# Design review: a minibinder against a DUF3551 domain-containing protein

The target was a DUF3551 domain-containing protein from Burkholderiales.

Target sequence: MKRAFWSLVARPLLLASTLATTVVSAGTCPGMPDSQIPAACQSKATAMSQAAYTTVYNAVIQSCAPSGAPNCPYYADQEATKVKNSVYATQYNQCISSGGPC

Starting binder sequence: QDEFFFFINHTPDGLYLIVAHVYEDDDEYKVKFKIYNLATGDVVYTETRDVDEDDVDDEDYLDDEAEEVFAAFLAAQ

Computed backbone of the complex, before any changes:
């Protein structure tokens, strides 16, 4: 007898540190005054976090919808929102620490 | 195909996402991993592994498998 049911489990990885990201930078933003850096970083983090939301939402829908599970849009939105918020915080802070979005 | 378990994680810097999804095919259980580029939405890596019936709902086991796949992918970049 097959009694397979799906379950949705979202867990953050406990990878605190050593996963290197390969970020190719074109160099520092030439001529950007320090006063413009927070707004520029906010713009970058917003764009990246919105792209991440869309990617996660679609990934969850692609896996959840074929299973026939109820409430797939709810789960997709919930997970995508978690990732969006995490990406924003990480990307904004990295951008500030690097002195700008470039 | 029956769906059994769904797992999502991302790198701390938000560049990559791994999704793991357990299913049954012809009386065998499998887990499929997909790694996405979070910025583009593209699937950049996939891998399928066999899963024993006793492990299909073992979150710690599946989490460890996903971490192994993710770490190997990232090291190869």
């Amino acid at each position: 007898m097959k009694r397979a049911f799906w379950s949705l489990v979202a867990r953050p990885l406990l990878l605190a540190s050593t996963l290197a990201t390969t970020v190719v930078s074109a160099g520092t933003c030439p001529g950007m005054p320090d006063s413009q850096i927070p707004a520029a970083c906010q713009s970058k983090a917003t764009a990246m976090s919105q792209a991440a939301y869309t990617t996660v939402y679609n990934a969850v829908i692609q896996s959840c919808a074929p299973s026939g599970a109820p409430n797939c849009p709810y789960y997709a939105d919930q997970e995508a929102t978690k990732v969006k918020n995490s990406v924003y915080a990480t990307q904004y802070n990295q951008c500030i620490s690097s002195g700008g979005p470039c | 195909q029956d769906e059994f378990f769904f797992f999502i994680n991302h790198t701390p810097d938000g560049l990559y996402l791994i999704v793991a999804h357990v299913y049954e095919d012809d009386d065998e259980y499998k887990v499929k991993f997909k790694i996405y580029n979070l910025a583009t939405g593209d699937v950049v890596y996939t891998e399928t592994r066999d899963v024993d019936e006793d492990d299909v709902d073992d979150e710690d086991y599946l989490d460890d498998e996903a971490e192994e796949v993710f770490a190997a992918f990232l090291a190869a970049q």

Every structure and outcome here reflects a computed view of the interface, and none was measured in a laboratory.

## The first strand and the sheet beside it

Step 1 made the binder replacements F7L and P12V, which together were expected to hurt. L7 gained packing against target L8 and V60 and a backbone hydrogen bond with target V9. However, V12 traded the proline's backbone hydrogen bond to target T90 for contact with target L15, and binder H10 lost its bond to target S86. The losses may have outweighed the gains, and the starting design remained the parent sequence.

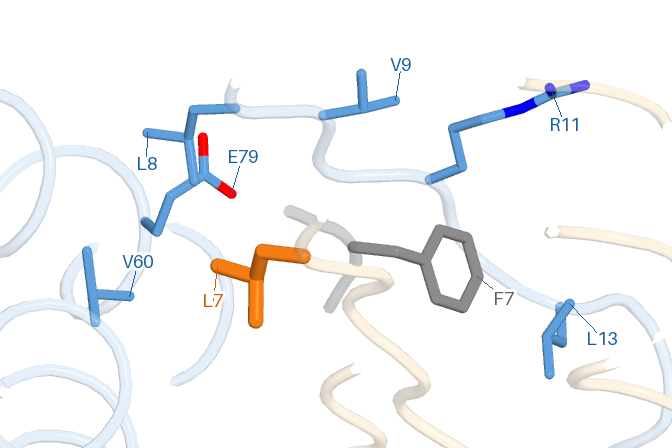
F7L, with the old side chain in gray, the new one in orange, and target residues including L8, V9 and V60 in blue. The close-ups each come from a single predicted structure, whose polar contacts are dashed; the description keeps to bonds found in a majority of the models.

Step 2 paired I8L with Y36W; this was expected to help and became the parent sequence. Binder I8 had rested against target E79, whereas the leucine made a backbone hydrogen bond with target V9. W36 kept the tyrosine's contacts with target T55 and A59 and also reached Q62, as a broader ring can along a helix. Binder K34 gained a hydrogen bond to target Q62, and binder H21 met target S63. Neither replacement was tested alone.

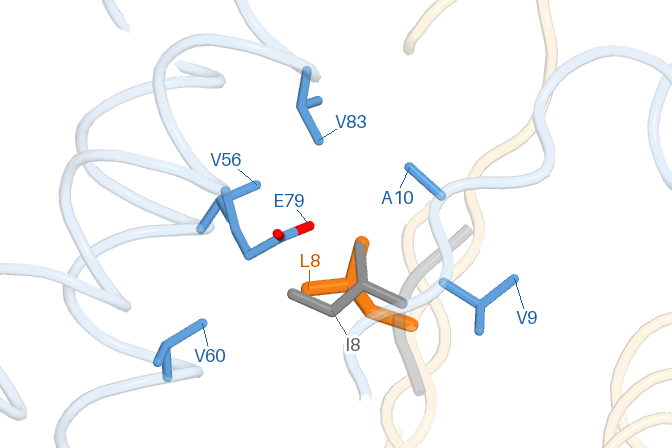
I8L among target V9, V56, V60 and E79.

In step 3, F5Y was expected to help, and it was carried forward. The phenylalanine had lain against target S7, but the tyrosine held no consistent contact. Binder F4 also left target C64 and S67, and binder H10 lost its bond to target S86. These contacts did not explain the gain.

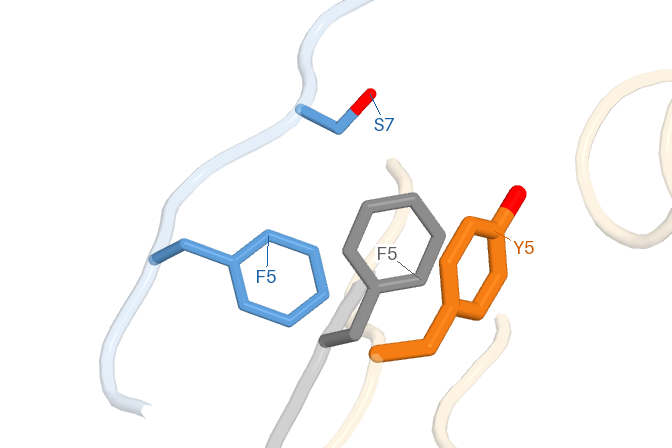
F5Y beside target F5 and S7.

Step 4 combined Q1D, N9R and P12K, a set expected to hurt badly. In the parent sequence, Q1 had touched target G68, N9 had grazed target R11 and L14, and P12 had met target L15 while bonding through its backbone to target T90. The variant could not be placed reliably. Repulsion between the new arginine and target R11 was one possible cause, and loss of the proline's rigidity another.

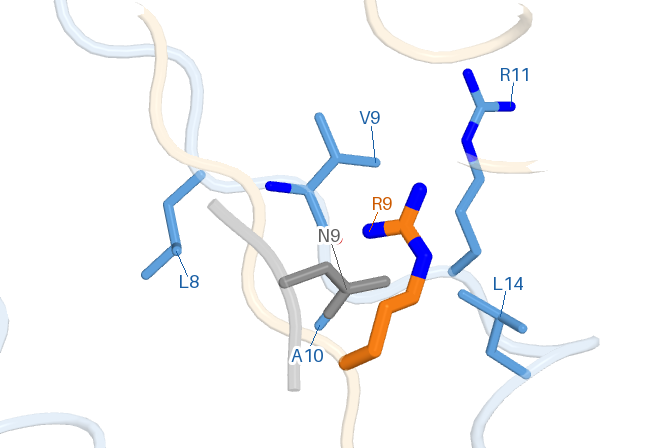
N9R, overlaid on the earlier pose, near target V9, R11 and L14.

## The margins of the interface

D2H, in step 5, was expected to make little difference and was not kept. The aspartate had only brushed target R3 and S67, and the histidine brushed R3 alone, so little seemed to depend on the negative charge.

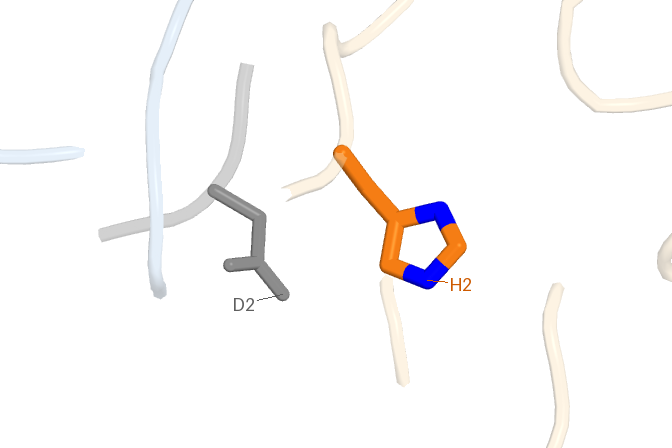
D2H, with the old binder overlaid on the new pose and no target residue near enough to draw.

Step 6 tried E59D, with an essentially neutral prediction that left the parent sequence unchanged. Although E59 had touched target V9 in the starting design, it no longer had a stable partner, and the shorter aspartate found none.

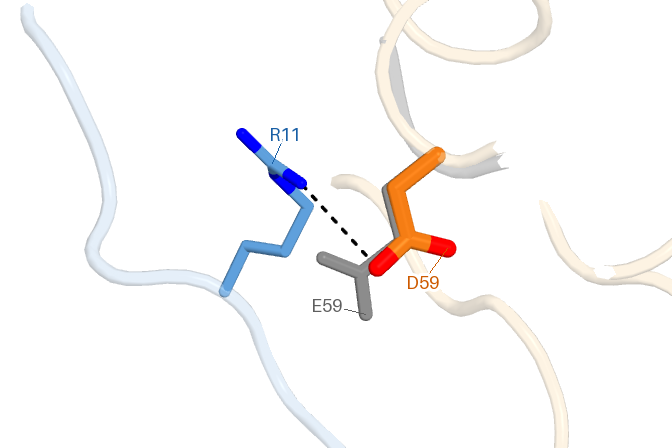
E59D and target R11, with the old binder overlaid on the new pose.

## The strand edge and surrounding loops

Step 7 introduced D2Y, F6Q and A39Q, which were expected to help and entered the parent sequence. Binder F6 had lain against target W6 and S63; Q6 instead contacted target L8 and hydrogen-bonded to S63. Where A39 had scarcely reached target A51, Q39 leaned on target M48 and bonded to its backbone. Y2 only skimmed target S67. The amides plausibly supplied partners for polar groups on the target helix, though their contributions were not separated.

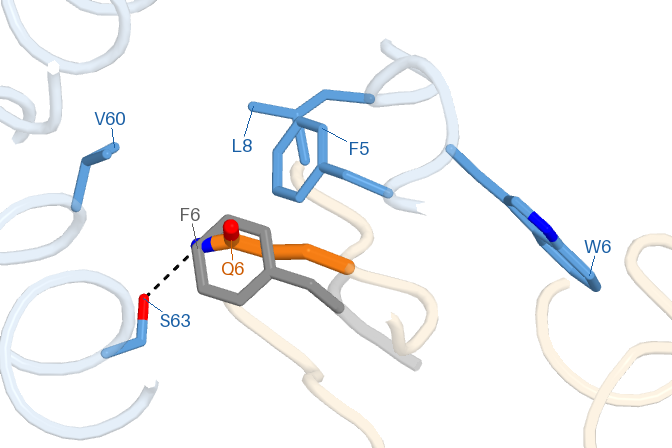
F6Q among target W6, L8, V60 and S63.

T11W and D57M, in step 8, were expected to hurt severely and were dropped. Binder T11 had lacked a regular partner, and the tryptophan reached target L13, while M57 gave up the aspartate's contact with target M1. The binder shifted, bringing its F4 onto target S63, C64 and S67 and taking its L8 off target V60. Added packing apparently did not compensate for the altered fit.

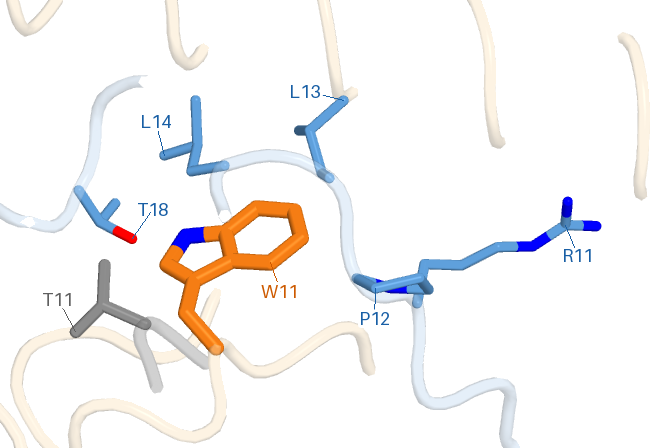
T11W near target R11, P12, L13 and L14.

Step 9 made F7H, N9P and Q77V, and the expected harm was large. Binder F7 had covered target V9, and N9 had contacted target R11 and L13 while bonding to the R11 backbone; Q77 had no lasting contact. No dependable arrangement emerged for the variant. Proline lacks a backbone amide hydrogen and often disrupts strands, making N9P a reasonable but unproven suspect.

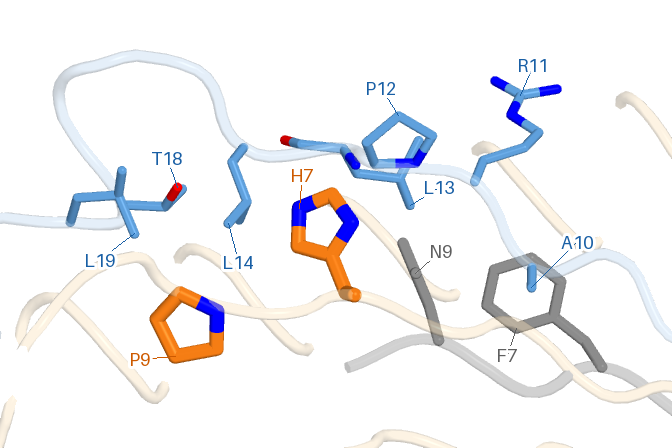
F7H and N9P, overlaid on the earlier pose, near target A10, R11, P12 and L13.

In step 10, G14A alone was expected to hurt greatly. The glycine had made only glancing contact with target V87, yet adding a methyl group left the binder's placement uncertain. The loop may have needed backbone angles that favor glycine, or had no room for a side chain.

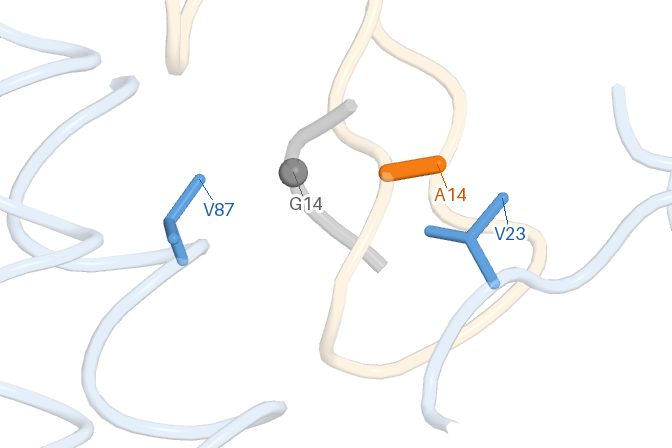
G14A, overlaid on the earlier pose, with target V23 and V87.

## The amino terminus and the faces toward the target helices

Step 11 tested Q1M, which was expected to hurt. The glutamine's faint contact with target G68 disappeared, and binder H21 came away from target S63. A hydrophobic side chain with nothing to cover probably offered little, although such small contact changes gave only a partial explanation.

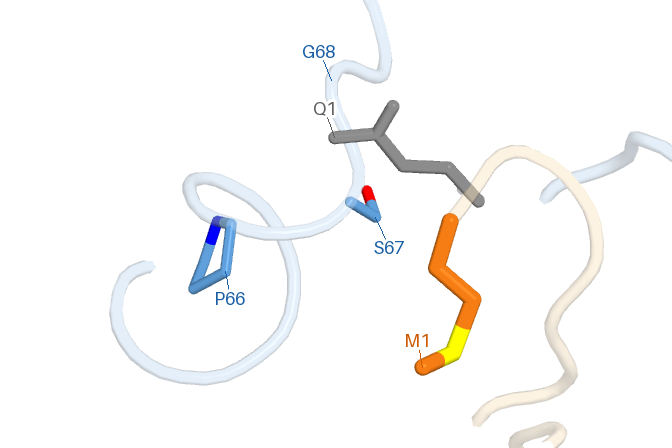
Q1M near target P66, S67 and G68.

P12R, Y29W and D57E followed in step 12 and were expected to hurt substantially. Binder P12 had bonded through its backbone to target T90, D57 had touched target M1, and Y29 had no settled partner. The new complex was too uncertain to interpret. This was another unfavorable variant lacking P12, suggesting that the proline helped shape the loop, but other replacements always accompanied its removal.

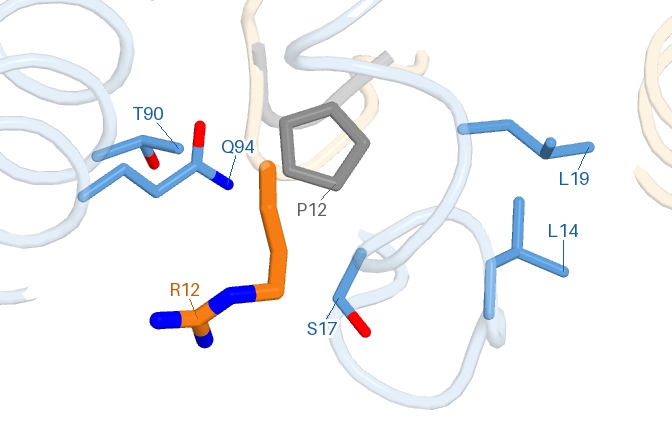
P12R with target L14, S17, L19, T90 and Q94.

For step 13, L8Y, L38F and E53Q were together expected to hurt sharply. Binder L8 had nestled against target L8 and V60, and L38 against target A52 and T55, with a backbone bond to T55. Binder E53 had no persistent contact. The variant had no trustworthy placement, perhaps because aromatic rings fitted poorly where leucines had sat.

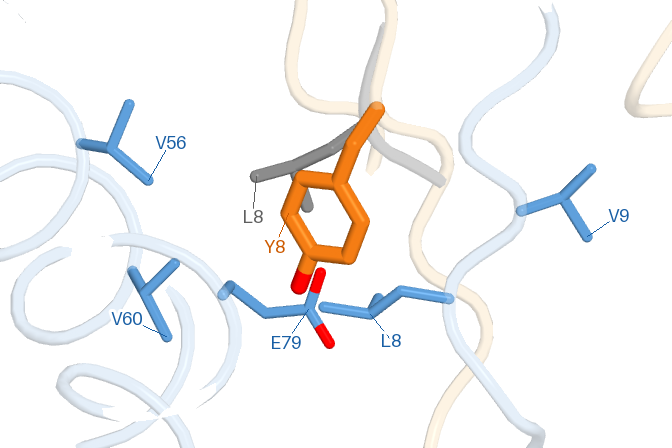
L8Y, overlaid on the earlier pose, among target L8, V56, V60 and E79.

Step 14 made only Q39N, and it was expected to hurt heavily. Glutamine had both lain against target M48 and bonded to its backbone; with asparagine, no convincing complex was predicted. Since asparagine carries the same amide on a chain shorter by one carbon, reach probably mattered. The parent sequence was still that of step 7.

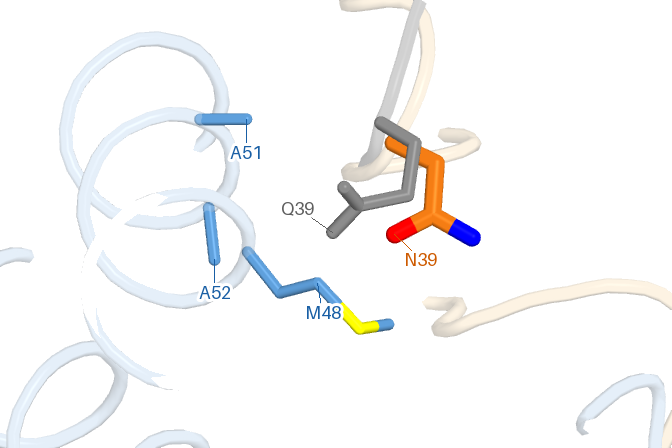
Q39N, overlaid on the earlier pose, beside target M48, A51 and A52.

## The binder helix and the start of the sheet

Step 15 combined E3P, A71K and L74R, which were expected neither to help nor to hurt appreciably and were not retained. P3 lost the glutamate's contacts with target R3 and A4, while binder positions 71 and 74 had no regular partners before or after. In the shifted pose, binder Q6 lost its bond to target S63, and binder L8 left target L8 and V60. New contacts from binder Y2 to target Y75, and from binder F4 to target S63 and C64, may have offset this.

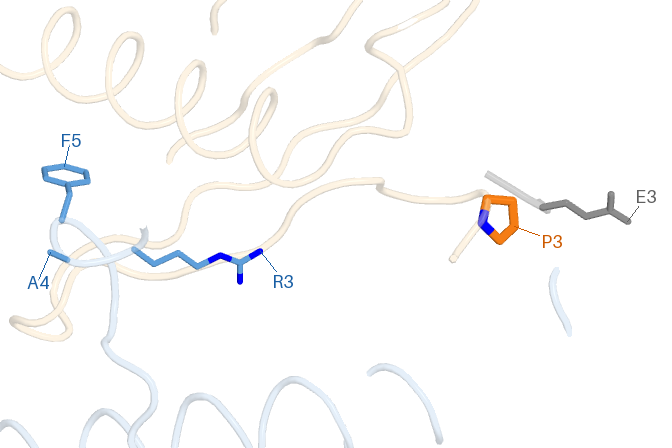
E3P beside target R3, A4 and F5.

L74Y, in step 16, was expected to hurt and was set aside. Neither side chain engaged the target consistently. Binder F70 gained contact with target L15, but binder L8 and H21 lost theirs with target L8 and S63, respectively, suggesting an indirect effect on how the sheet sat.

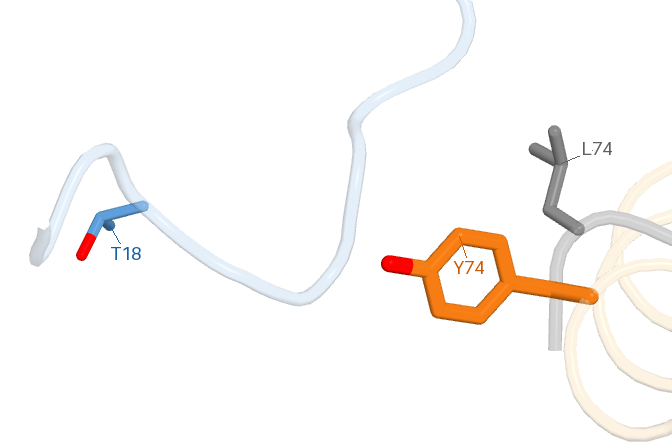
L74Y with target T18.

## The sheet across the target's strand and helix

Step 17 brought together E3L, N9H and H21D. They were expected to help, and the variant became the parent sequence. As the pose shifted, L3 exchanged the glutamate's contacts with target R3 and A4 for W6, S63 and S67. D21 hydrogen-bonded to target S63, which the histidine had simply rested against. H9 stayed on target R11 but lost the asparagine's backbone bond and its contact with target L13. Binder Y2 and E24 also reached target A4 and K2, respectively. Leucine against an aromatic ring and a carboxylate beside a hydroxyl were plausible benefits, though neither was isolated.

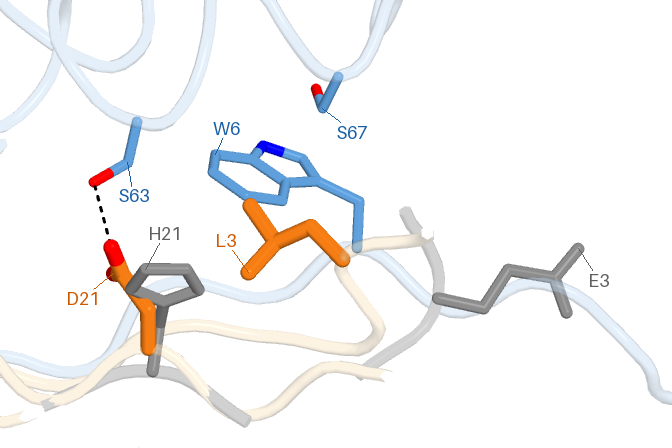
E3L and H21D with target W6, S63 and S67, the old binder overlaid on the new pose.

In step 18, Y5I, E24Q and L38F were expected to hurt markedly and were not adopted. F38 kept the leucine's contacts and added target V56 and V83, but the binder moved. Its position 5 went from target S7 to E79, and Q24 lost the glutamate's salt bridge to target K2, merely grazing M1. Binder Q6 also lost its bond to target S63. The extra hydrophobic contact, including binder L15 on target M48, apparently could not replace those polar interactions.

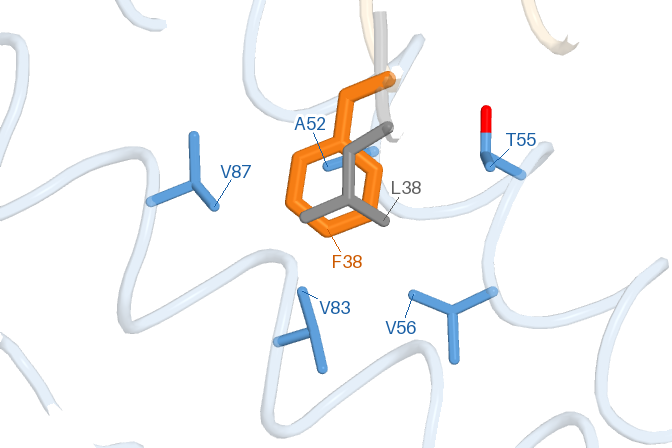
L38F among target A52, T55, V56 and V83.

## The whole interface

The best design came from step 17 and was predicted to be far better than the start, with a confidently modelled interface. It carried D2Y, E3L, F5Y, F6Q, I8L, N9H, H21D, Y36W and A39Q.

Final binder sequence: QYLFYQFLHHTPDGLYLIVADVYEDDDEYKVKFKIWNLQTGDVVYTETRDVDEDDVDDEDYLDDEAEEVFAAFLAAQ

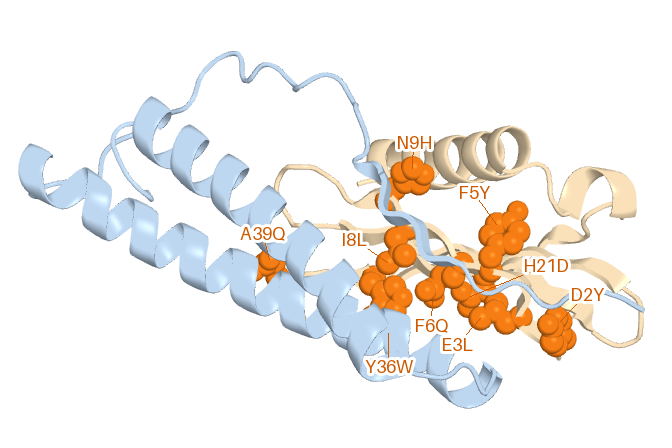
The final complex, with the target in pale blue, the binder in pale orange, and side chains that differ from the start as orange spheres.

The predictions favored a binder that paired its first strand with the target's strand and laid its sheet across the helix running through target M48 to S63. Binder Q6 linked these surfaces, bonding through its backbone to target S7 and V9 and also hydrogen-bonding to S63. Around it, binder L3, Y5 and F7 provided hydrophobic or aromatic cover for target W6, S7 and V9, respectively.

Along that helix, the favored binder residues were leucines at 17 and 38, against target V56 and A52/T55, and a broad aromatic at 36 over target T55, A59 and Q62. Polar partners completed the surface: binder D21 for target S63, K34 for target Q62, and a full-length glutamine at 39 for the backbone of target M48. Acidic binder residues at 24 and 63 formed salt bridges with target K2 and R11. Binder H10 rested on target V83, and the adjoining P12–D13–G14 loop offered backbone bonds to target T90 and Q91.

The predictions argued most directly against G14A and Q39N, and less strongly against Q1M and L74Y. On the weaker evidence of combined replacements, they also disfavored removing binder P12, putting proline or arginine at 9, and enlarging 38 to phenylalanine. Overall, they favored preserving loop shape and well-placed hydrogen bonds over simply adding hydrophobic bulk.